# Reading a nanobody interface, side chain by side chain

Our target is a DOMON-like domain-containing protein from Synechococcaceae: MEPQLQPEAQSFTLVPFRSAPATPDHPTADPCLPGLSLTGFIQRLGPELRIHYCLRAPLAELLVPPPAQQPQRCDGLWMHTCLEAFLAVEGDDRYWEINLSPSGDWNVYRLEGYRLGLTPEASVRALPFLSQQSPQQLELAFHCHLPPPLAAAASVQVGISAVIEHRGGALSTWALDHPGPEADFHRREGFLLRI

We start from this nanobody: QVQLVESGGRLVQTGGSLRLSCAASGDISDNYYMGWFRQAPGKEREFVAAINGKGDSTYYADSVAGRFTISRDNAKNTVALQMNSLKPEDTAIYYCAAFFHHSPNRGFAYWGQGTQVTVSS

In silico complex, binder last:
Amino acid sequence: MEPQLQPEAQSFTLVPFRSAPATPDHPTADPCLPGLSLTGFIQRLGPELRIHYCLRAPLAELLVPPPAQQPQRCDGLWMHTCLEAFLAVEGDDRYWEINLSPSGDWNVYRLEGYRLGLTPEASVRALPFLSQQSPQQLELAFHCHLPPPLAAAASVQVGISAVIEHRGGALSTWALDHPGPEADFHRREGFLLRI
Amino acid sequence: QVQLVESGGRLVQTGGSLRLSCAASGDISDNYYMGWFRQAPGKEREFVAAINGKGDSTYYADSVAGRFTISRDNAKNTVALQMNSLKPEDTAIYYCAAFFHHSPNRGFAYWGQGTQVTVSS
Repeated sequence: MEPQLQPEAQSFTLVPFRSAPATPDHPTADPCLPGLSLTGFIQRLGPELRIHYCLRAPLAELLVPPPAQQPQRCDGLWMHTCLEAFLAVEGDDRYWEINLSPSGDWNVYRLEGYRLGLTPEASVRALPFLSQQSPQQLELAFHCHLPPPLAAAASVQVGISAVIEHRGGALSTWALDHPGPEADFHRREGFLLRI
Repeated sequence: QVQLVESGGRLVQTGGSLRLSCAASGDISDNYYMGWFRQAPGKEREFVAAINGKGDSTYYADSVAGRFTISRDNAKNTVALQMNSLKPEDTAIYYCAAFFHHSPNRGFAYWGQGTQVTVSS
């Protein structure tokens, strides 16, 4: 049997976090847009990570940042519509967070442990991206040269998530899985893919 | 542990200005955002404005952009919200919050008790 020379792309589907069911005394704040779906695929080619997201929804019902003329590293992108990936190596407390706005603004952070020691990842200086949109669909893709500890690893654990801002300003949170009582993309239990 | 105390809420007329302040006690690292949320009667709490830990990036809800300005003084451990061109729709209890990076559901936030802002016609 010949060894596989190129890894296949892995498809994913994100699921929304759902708050506790509404009651007459405590209405849910979860935004609801029937037919909204978030899918995509991920591939690792040597030291390079590639992710493609496909958001299907009537985009008029969402708040999608317009393309920036010169995309930059930015903090706080997750306060608006933001596509995300989390990367870790098993047995290492460190992990990385990738944020990409539909505008092309981006960040890559390193964390030294669960929600600790957040700093920008200096080895990443750009996050090349492509975006296409129509009234019913946003496609967004990026590639990232992996930081050295991830590039050296034979296997990288990946969490994939997104924050979607709806008309009116409410946010919905999407991930491969929601292992805890809050929408918390930083939980390692949710890093369900291997590349 | 972090405690947040808001001040400055009062009655103002439409078109007026008001400055809210929030003092934090305890250590907040520069990985914490500080910001303001508001809740009008019968509505859900909504985001108003935030500023990052270093104070060099600001974020505003569309409904207040261009009218409100957030600022942060890390030496005094305070955040302020300058509110100009106030409208009756800005009437709400305003809550100060401190939240860690990436807290879109606000489950990892500290909250103040709120200060009432009322904008009369």

The site centers on the target's helical Trp78 and Met79, near strand residues Glu84 and Glu97 and loops bearing Asp75, Arg115 and His186. Numbering runs sequentially along each chain, with no antibody scheme. All structures and binding effects here come from computation, not experiment. Each step swaps nanobody residues in the reference, our best design so far.

## 1. Y59F, F100W, H102S and P104V

In CDR2, Tyr59 hydrogen-bonds to the target's Asp75 backbone. In CDR3, Phe100 rests on Arg115, His102 hydrogen-bonds to Glu84 and Arg115, and Pro104 meets Trp78, Val163 and Thr173.

The variant is expected to be a stronger binder and becomes the reference. Phe59 and Trp100 keep their predecessors' packing, Ser102 packs only against His186, and Val104 trades Trp78 for Leu171. Better nonpolar fit may outweigh the lost hydrogen bonds, but we cannot credit any single swap.

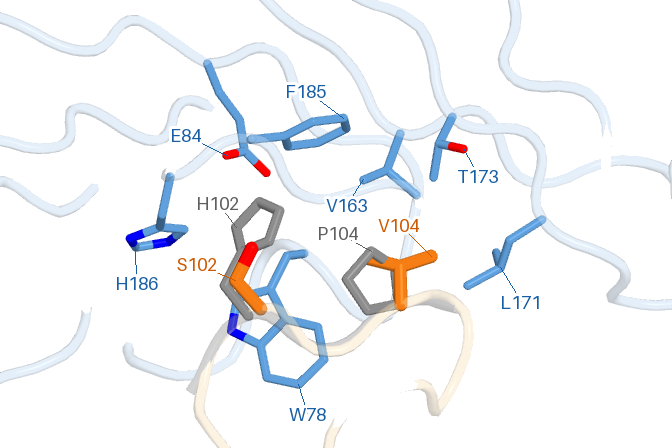
H102S and P104V near the target's Trp78, Glu84 and Val163, with old side chains gray, new ones orange and target residues blue. In every panel, a dashed line is a polar contact in that particular model; the description keeps to bonds found in a majority of the models.

## 2. Y33L, F99Y, N105L and F108M

Tyr33, in CDR1, lies against the target's Gly76, Trp78 and Met79. In CDR3, Phe99 shares Trp78 and Met79, Asn105 touches Ala183, and Phe108 covers Arg115 and Asp184.

The predicted effect is strongly negative. No reliable pose emerges, so we can only suspect that disturbing several aromatic contacts costs too much.

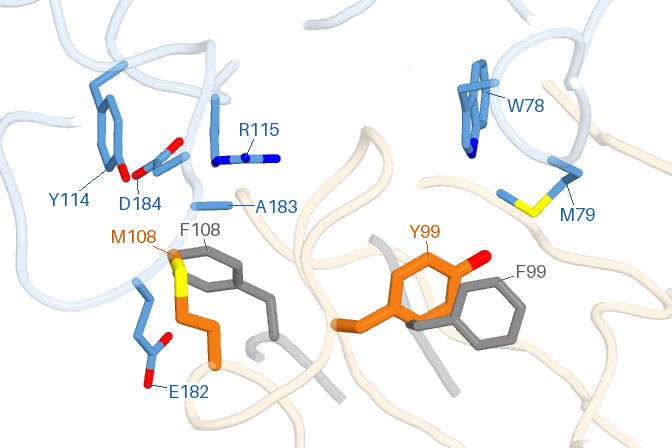
F108M and F99Y, with the target's Trp78, Met79, Arg115 and Asp184.

## 3. Y33N

Besides its packing, Tyr33 hydrogen-bonds to the target's Asp75 and the backbone of Gly76.

With asparagine, we expect a much weaker binder. Its placement is uncertain, but a short amide probably cannot replace the ring's broad surface.

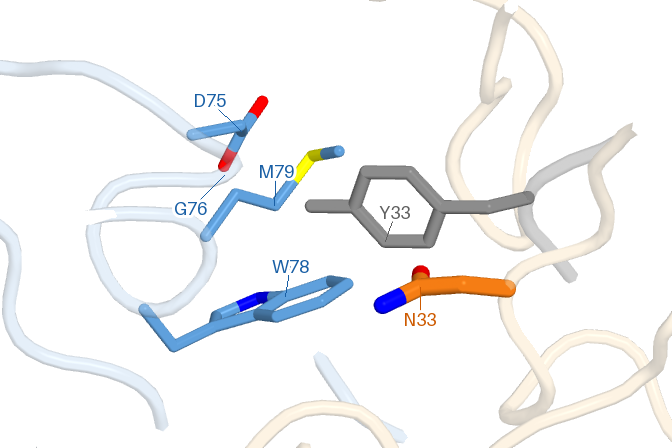
Y33N beside the target's Asp75, Gly76, Trp78 and Met79.

## 4. H101S

His101, in CDR3, hydrogen-bonds to the target's Trp78 and Glu97 while nestling against Tyr109 and Leu118.

Here the predicted effect is large and negative, leaving no trustworthy pose. Serine is presumably too short to fill this space or reach those polar partners.

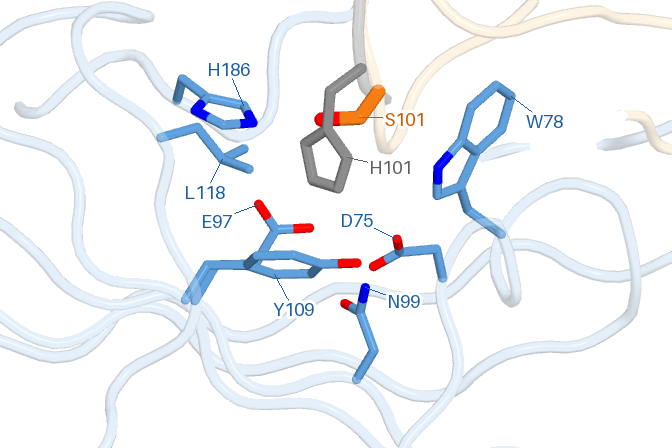
H101S among the target's Trp78, Glu97, Tyr109 and Leu118.

## 5. Y33F

This swap removes just the hydroxyl from Tyr33, which hydrogen-bonds to the target's Asp75 and Gly76.

The predicted effect is positive, and we have a new reference. Phe33 packs against Asp75, Gly76, Trp78 and Met79 without those bonds. The ring seems to be what matters; the hydroxyl may not repay the cost of shedding its water.

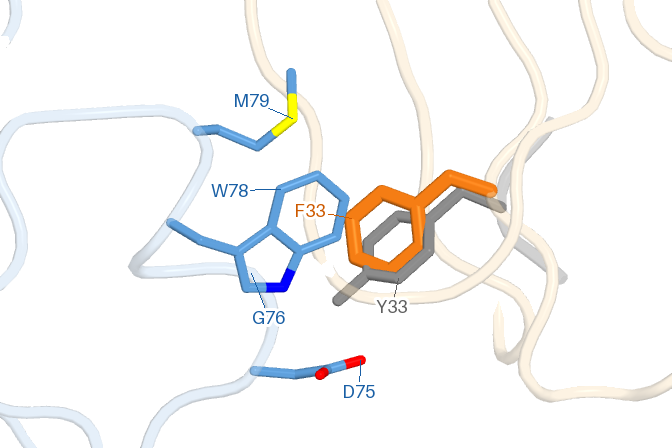
Y33F against the target's Asp75, Gly76, Trp78 and Met79.

## 6. F59I

Phe59 lies over the target's Gly76 and Met79.

This variant is expected to be a weaker binder. Ile59 keeps Met79 and reaches His80 but leaves Gly76. The nanobody's Ser57 gains a hydrogen bond to the Asp75 backbone, while Phe33 loses Met79. A flat ring probably covers glycine better than a branched chain does.

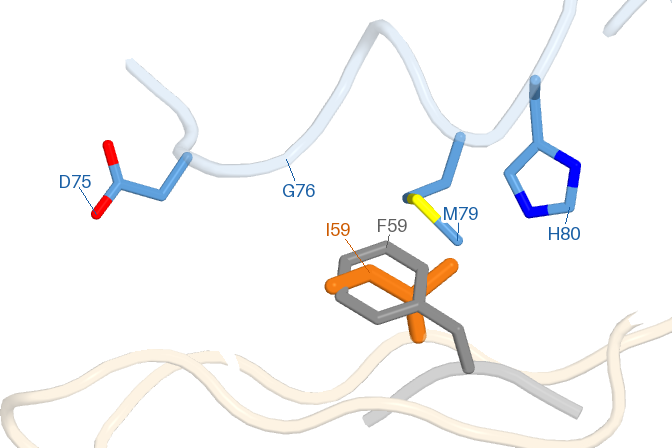
F59I near the target's Gly76, Met79 and His80.

## 7. R106Y

Arg106, in CDR3, only grazes the target's His26 and Glu182.

The predicted effect is essentially neutral, so the reference stands. Tyr106 finds no lasting partner, suggesting that this position contributes little.

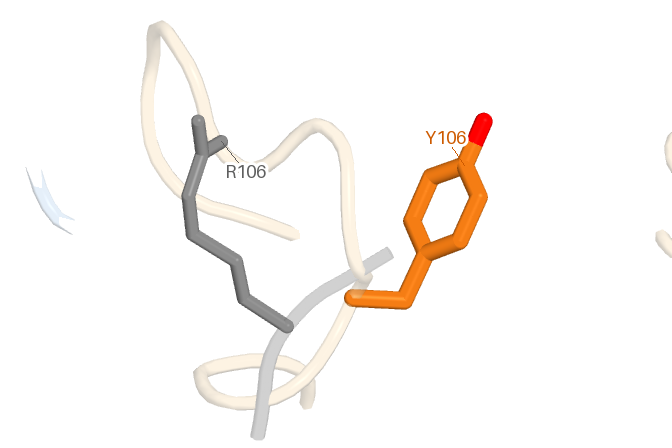
R106Y, with the old binder overlaid on the new pose and no target residue close enough to draw.

## 8. F33Y, S102H, V104P and N105S

Phe33 covers the target's Asp75 and Trp78 region, and Val104 meets Trp78 and Leu171. Ser102 and Asn105 make only glancing contacts.

We now expect a far weaker binder. Tyr33 and His102 recover their hydrogen bonds, Pro104 leaves Leu171 for Val163 and Thr173, and Ser105 remains marginal. The Tyr33 hydroxyl may explain some of the loss, as step 5 suggests, but the other shares are unknown.

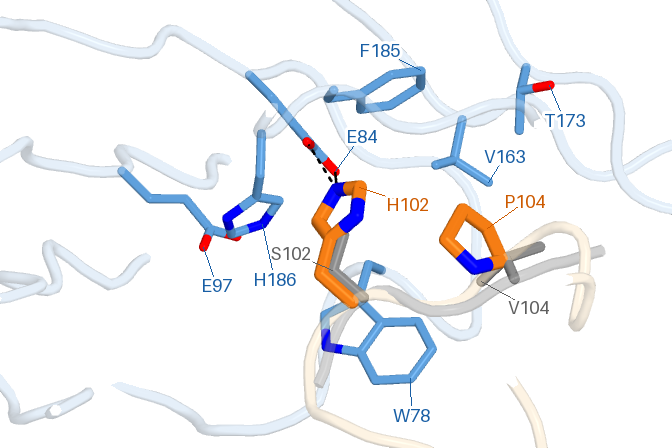
S102H and V104P, with the target's Trp78, Glu84, Val163 and His186.

## 9. S102M, S103G, N105E and R106K

These CDR3 residues touch the target lightly: Ser102 and Ser103 near Trp78, Asn105 and Arg106 near His26.

Together, their predicted effect is sharply negative. Met102 packs against Trp78, Val163 and Phe185, the others remain peripheral, and the nanobody's Arg45 loses Pro27. The contacts offer no clear explanation, though Glu105 near the target's Glu182 could bring repulsion.

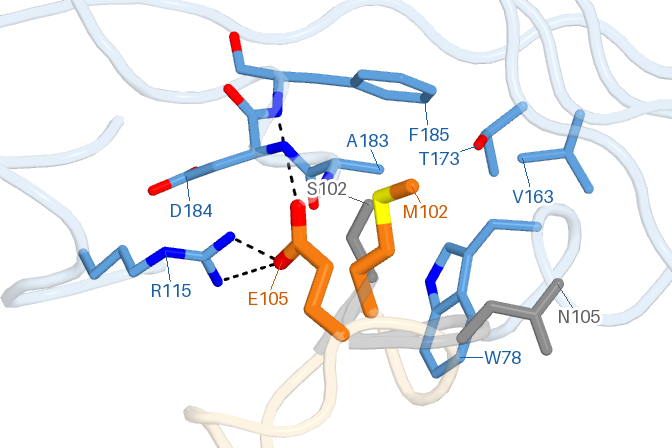
S102M and N105E, with the target's Trp78, Val163, Ala183 and Phe185.

## 10. N31D

Asn31, in CDR1, leans on the target's Leu118.

The result is expected to be a stronger binder, and we adopt it as the reference. Asp31 keeps the same contact, so packing does not explain the gain. Its negative charge may suit the target's nearby Arg115, although no salt bridge appears.

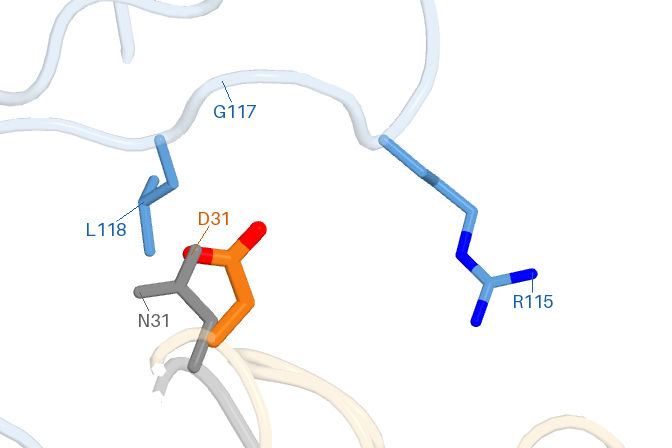
N31D near the target's Arg115, Gly117 and Leu118.

## 11. H101D

His101 still bridges the target's Trp78 and Glu97 and packs against Tyr109 and Leu118.

Aspartate has a strongly negative predicted effect, and the pose cannot be trusted. Like serine, it lacks the ring, and it would probably also repel Glu97.

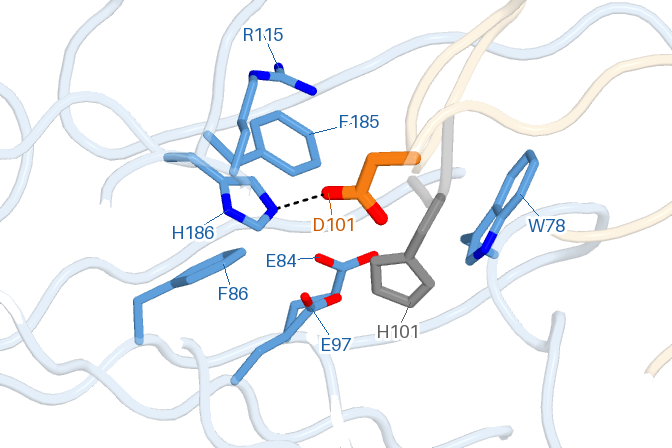
H101D, with the target's Trp78, Glu84, Glu97 and Arg115.

## 12. F33L

In the current reference, Phe33 spans the target's Asp75, Gly76 and Trp78.

Leucine is expected to make a much weaker binder. It touches Trp78 and Met79 but abandons Asp75 and Gly76. Despite new contacts from Val104 and Asn105, the nanobody's Asn52 loses its hydrogen bond to Asp75, and His101 its packing on Trp78. Hydrophobicity without the flat shape seems insufficient.

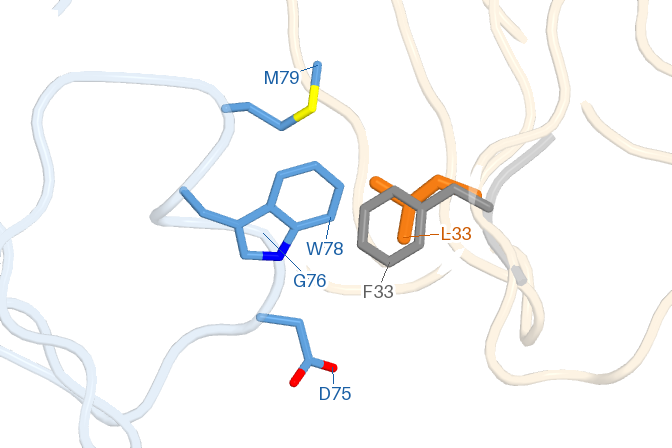
F33L beside the target's Asp75, Gly76, Trp78 and Met79.

## 13. S103G

Ser103, in CDR3, just brushes the target's Trp78.

The predicted effect is negative. Gly103 makes the same faint contact, so the cause may lie in a more flexible loop, which would be costlier to order.

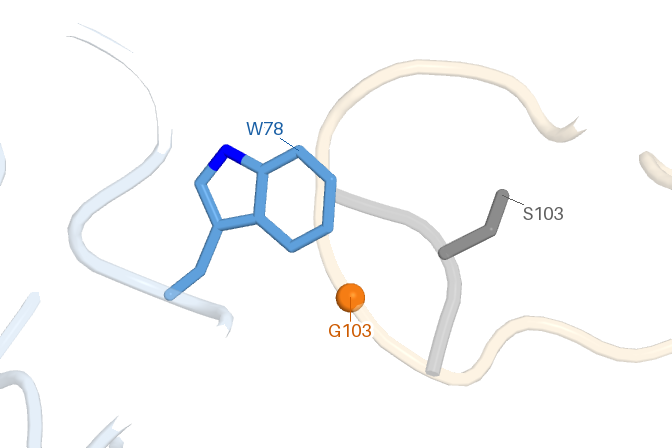
S103G next to the target's Trp78.

## 14. D31N, F59Y, S102H and V104P

These swaps restore starting residues. Asp31 touches the target's Leu118, Phe59 covers Gly76 and Met79, Ser102 meets Trp78, and Val104 sits against Val163, Leu171 and Thr173.

We expect a far weaker binder, with no dependable pose to inspect. Losing Asp31 plausibly contributes. S102H and V104P also appear in step 8, which casts suspicion on them without isolating either.

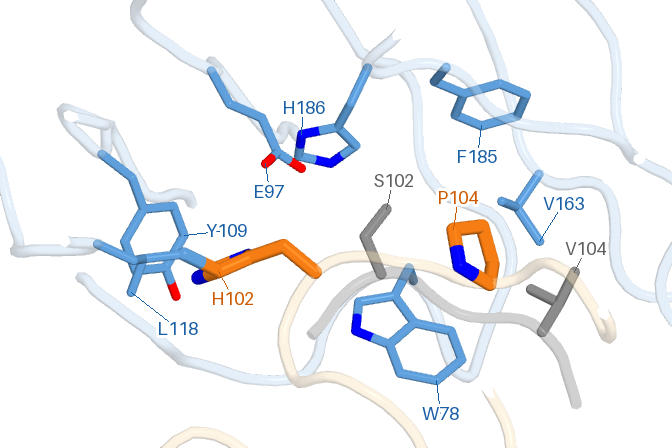
S102H and V104P, with the target's Trp78, Val163, Phe185 and His186.

## 15. Y32R

Tyr32, in CDR1, makes only slight contact with the target's Arg115.

The predicted effect is heavily negative. Arg32 holds no steady contact, and its neighbor Phe33 loses Asp75. Repulsion from Arg115 is one possible cause; another is that tyrosine supports the shape of CDR1.

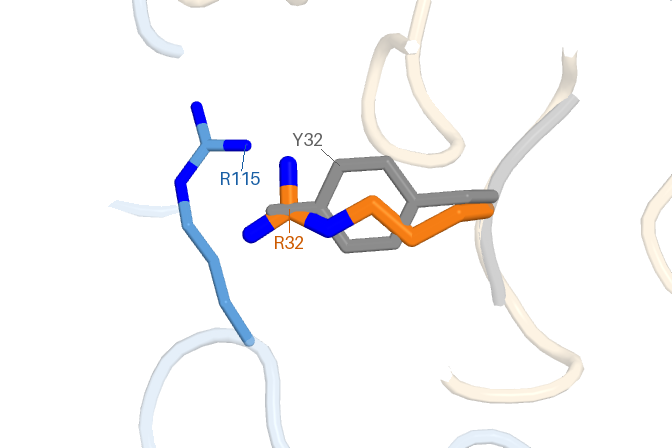
Y32R near the target's Arg115.

## What this target asks for

The best design comes from step 10 and carries N31D, Y33F, Y59F, F100W, H102S and P104V. It has a confidently modelled interface and is expected to be a much stronger binder than the start.

Its sequence is: QVQLVESGGRLVQTGGSLRLSCAASGDISDDYFMGWFRQAPGKEREFVAAINGKGDSTFYADSVAGRFTISRDNAKNTVALQMNSLKPEDTAIYYCAAFWHSSVNRGFAYWGQGTQVTVSS

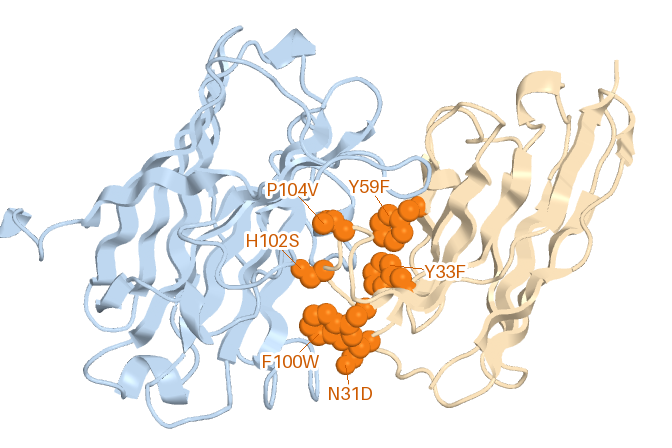
The whole final complex, with the target pale blue, the nanobody pale orange and side chains changed from the start as orange spheres.

The predictions favor flat rings around the target's Gly76, Trp78 and Met79: phenylalanine at nanobody position 33, ahead of tyrosine, leucine or asparagine, and at 59, ahead of isoleucine. They also favor His101, which combines packing with hydrogen bonds to Trp78 and Glu97. Phe47, Asn52, Phe99 and Phe108 add contacts but are never tested alone.

Trp100 against the target's Arg115, a small Ser102 and a nonpolar Val104 against Val163 and Leu171 are favored as part of a group. Aspartate is preferred at 31, while 106 tolerates arginine or tyrosine.

The predictions argue against losing the rings at 33, 59 or 101, placing arginine at 32 or glycine at 103, and adding hydrogen bonds for their own sake.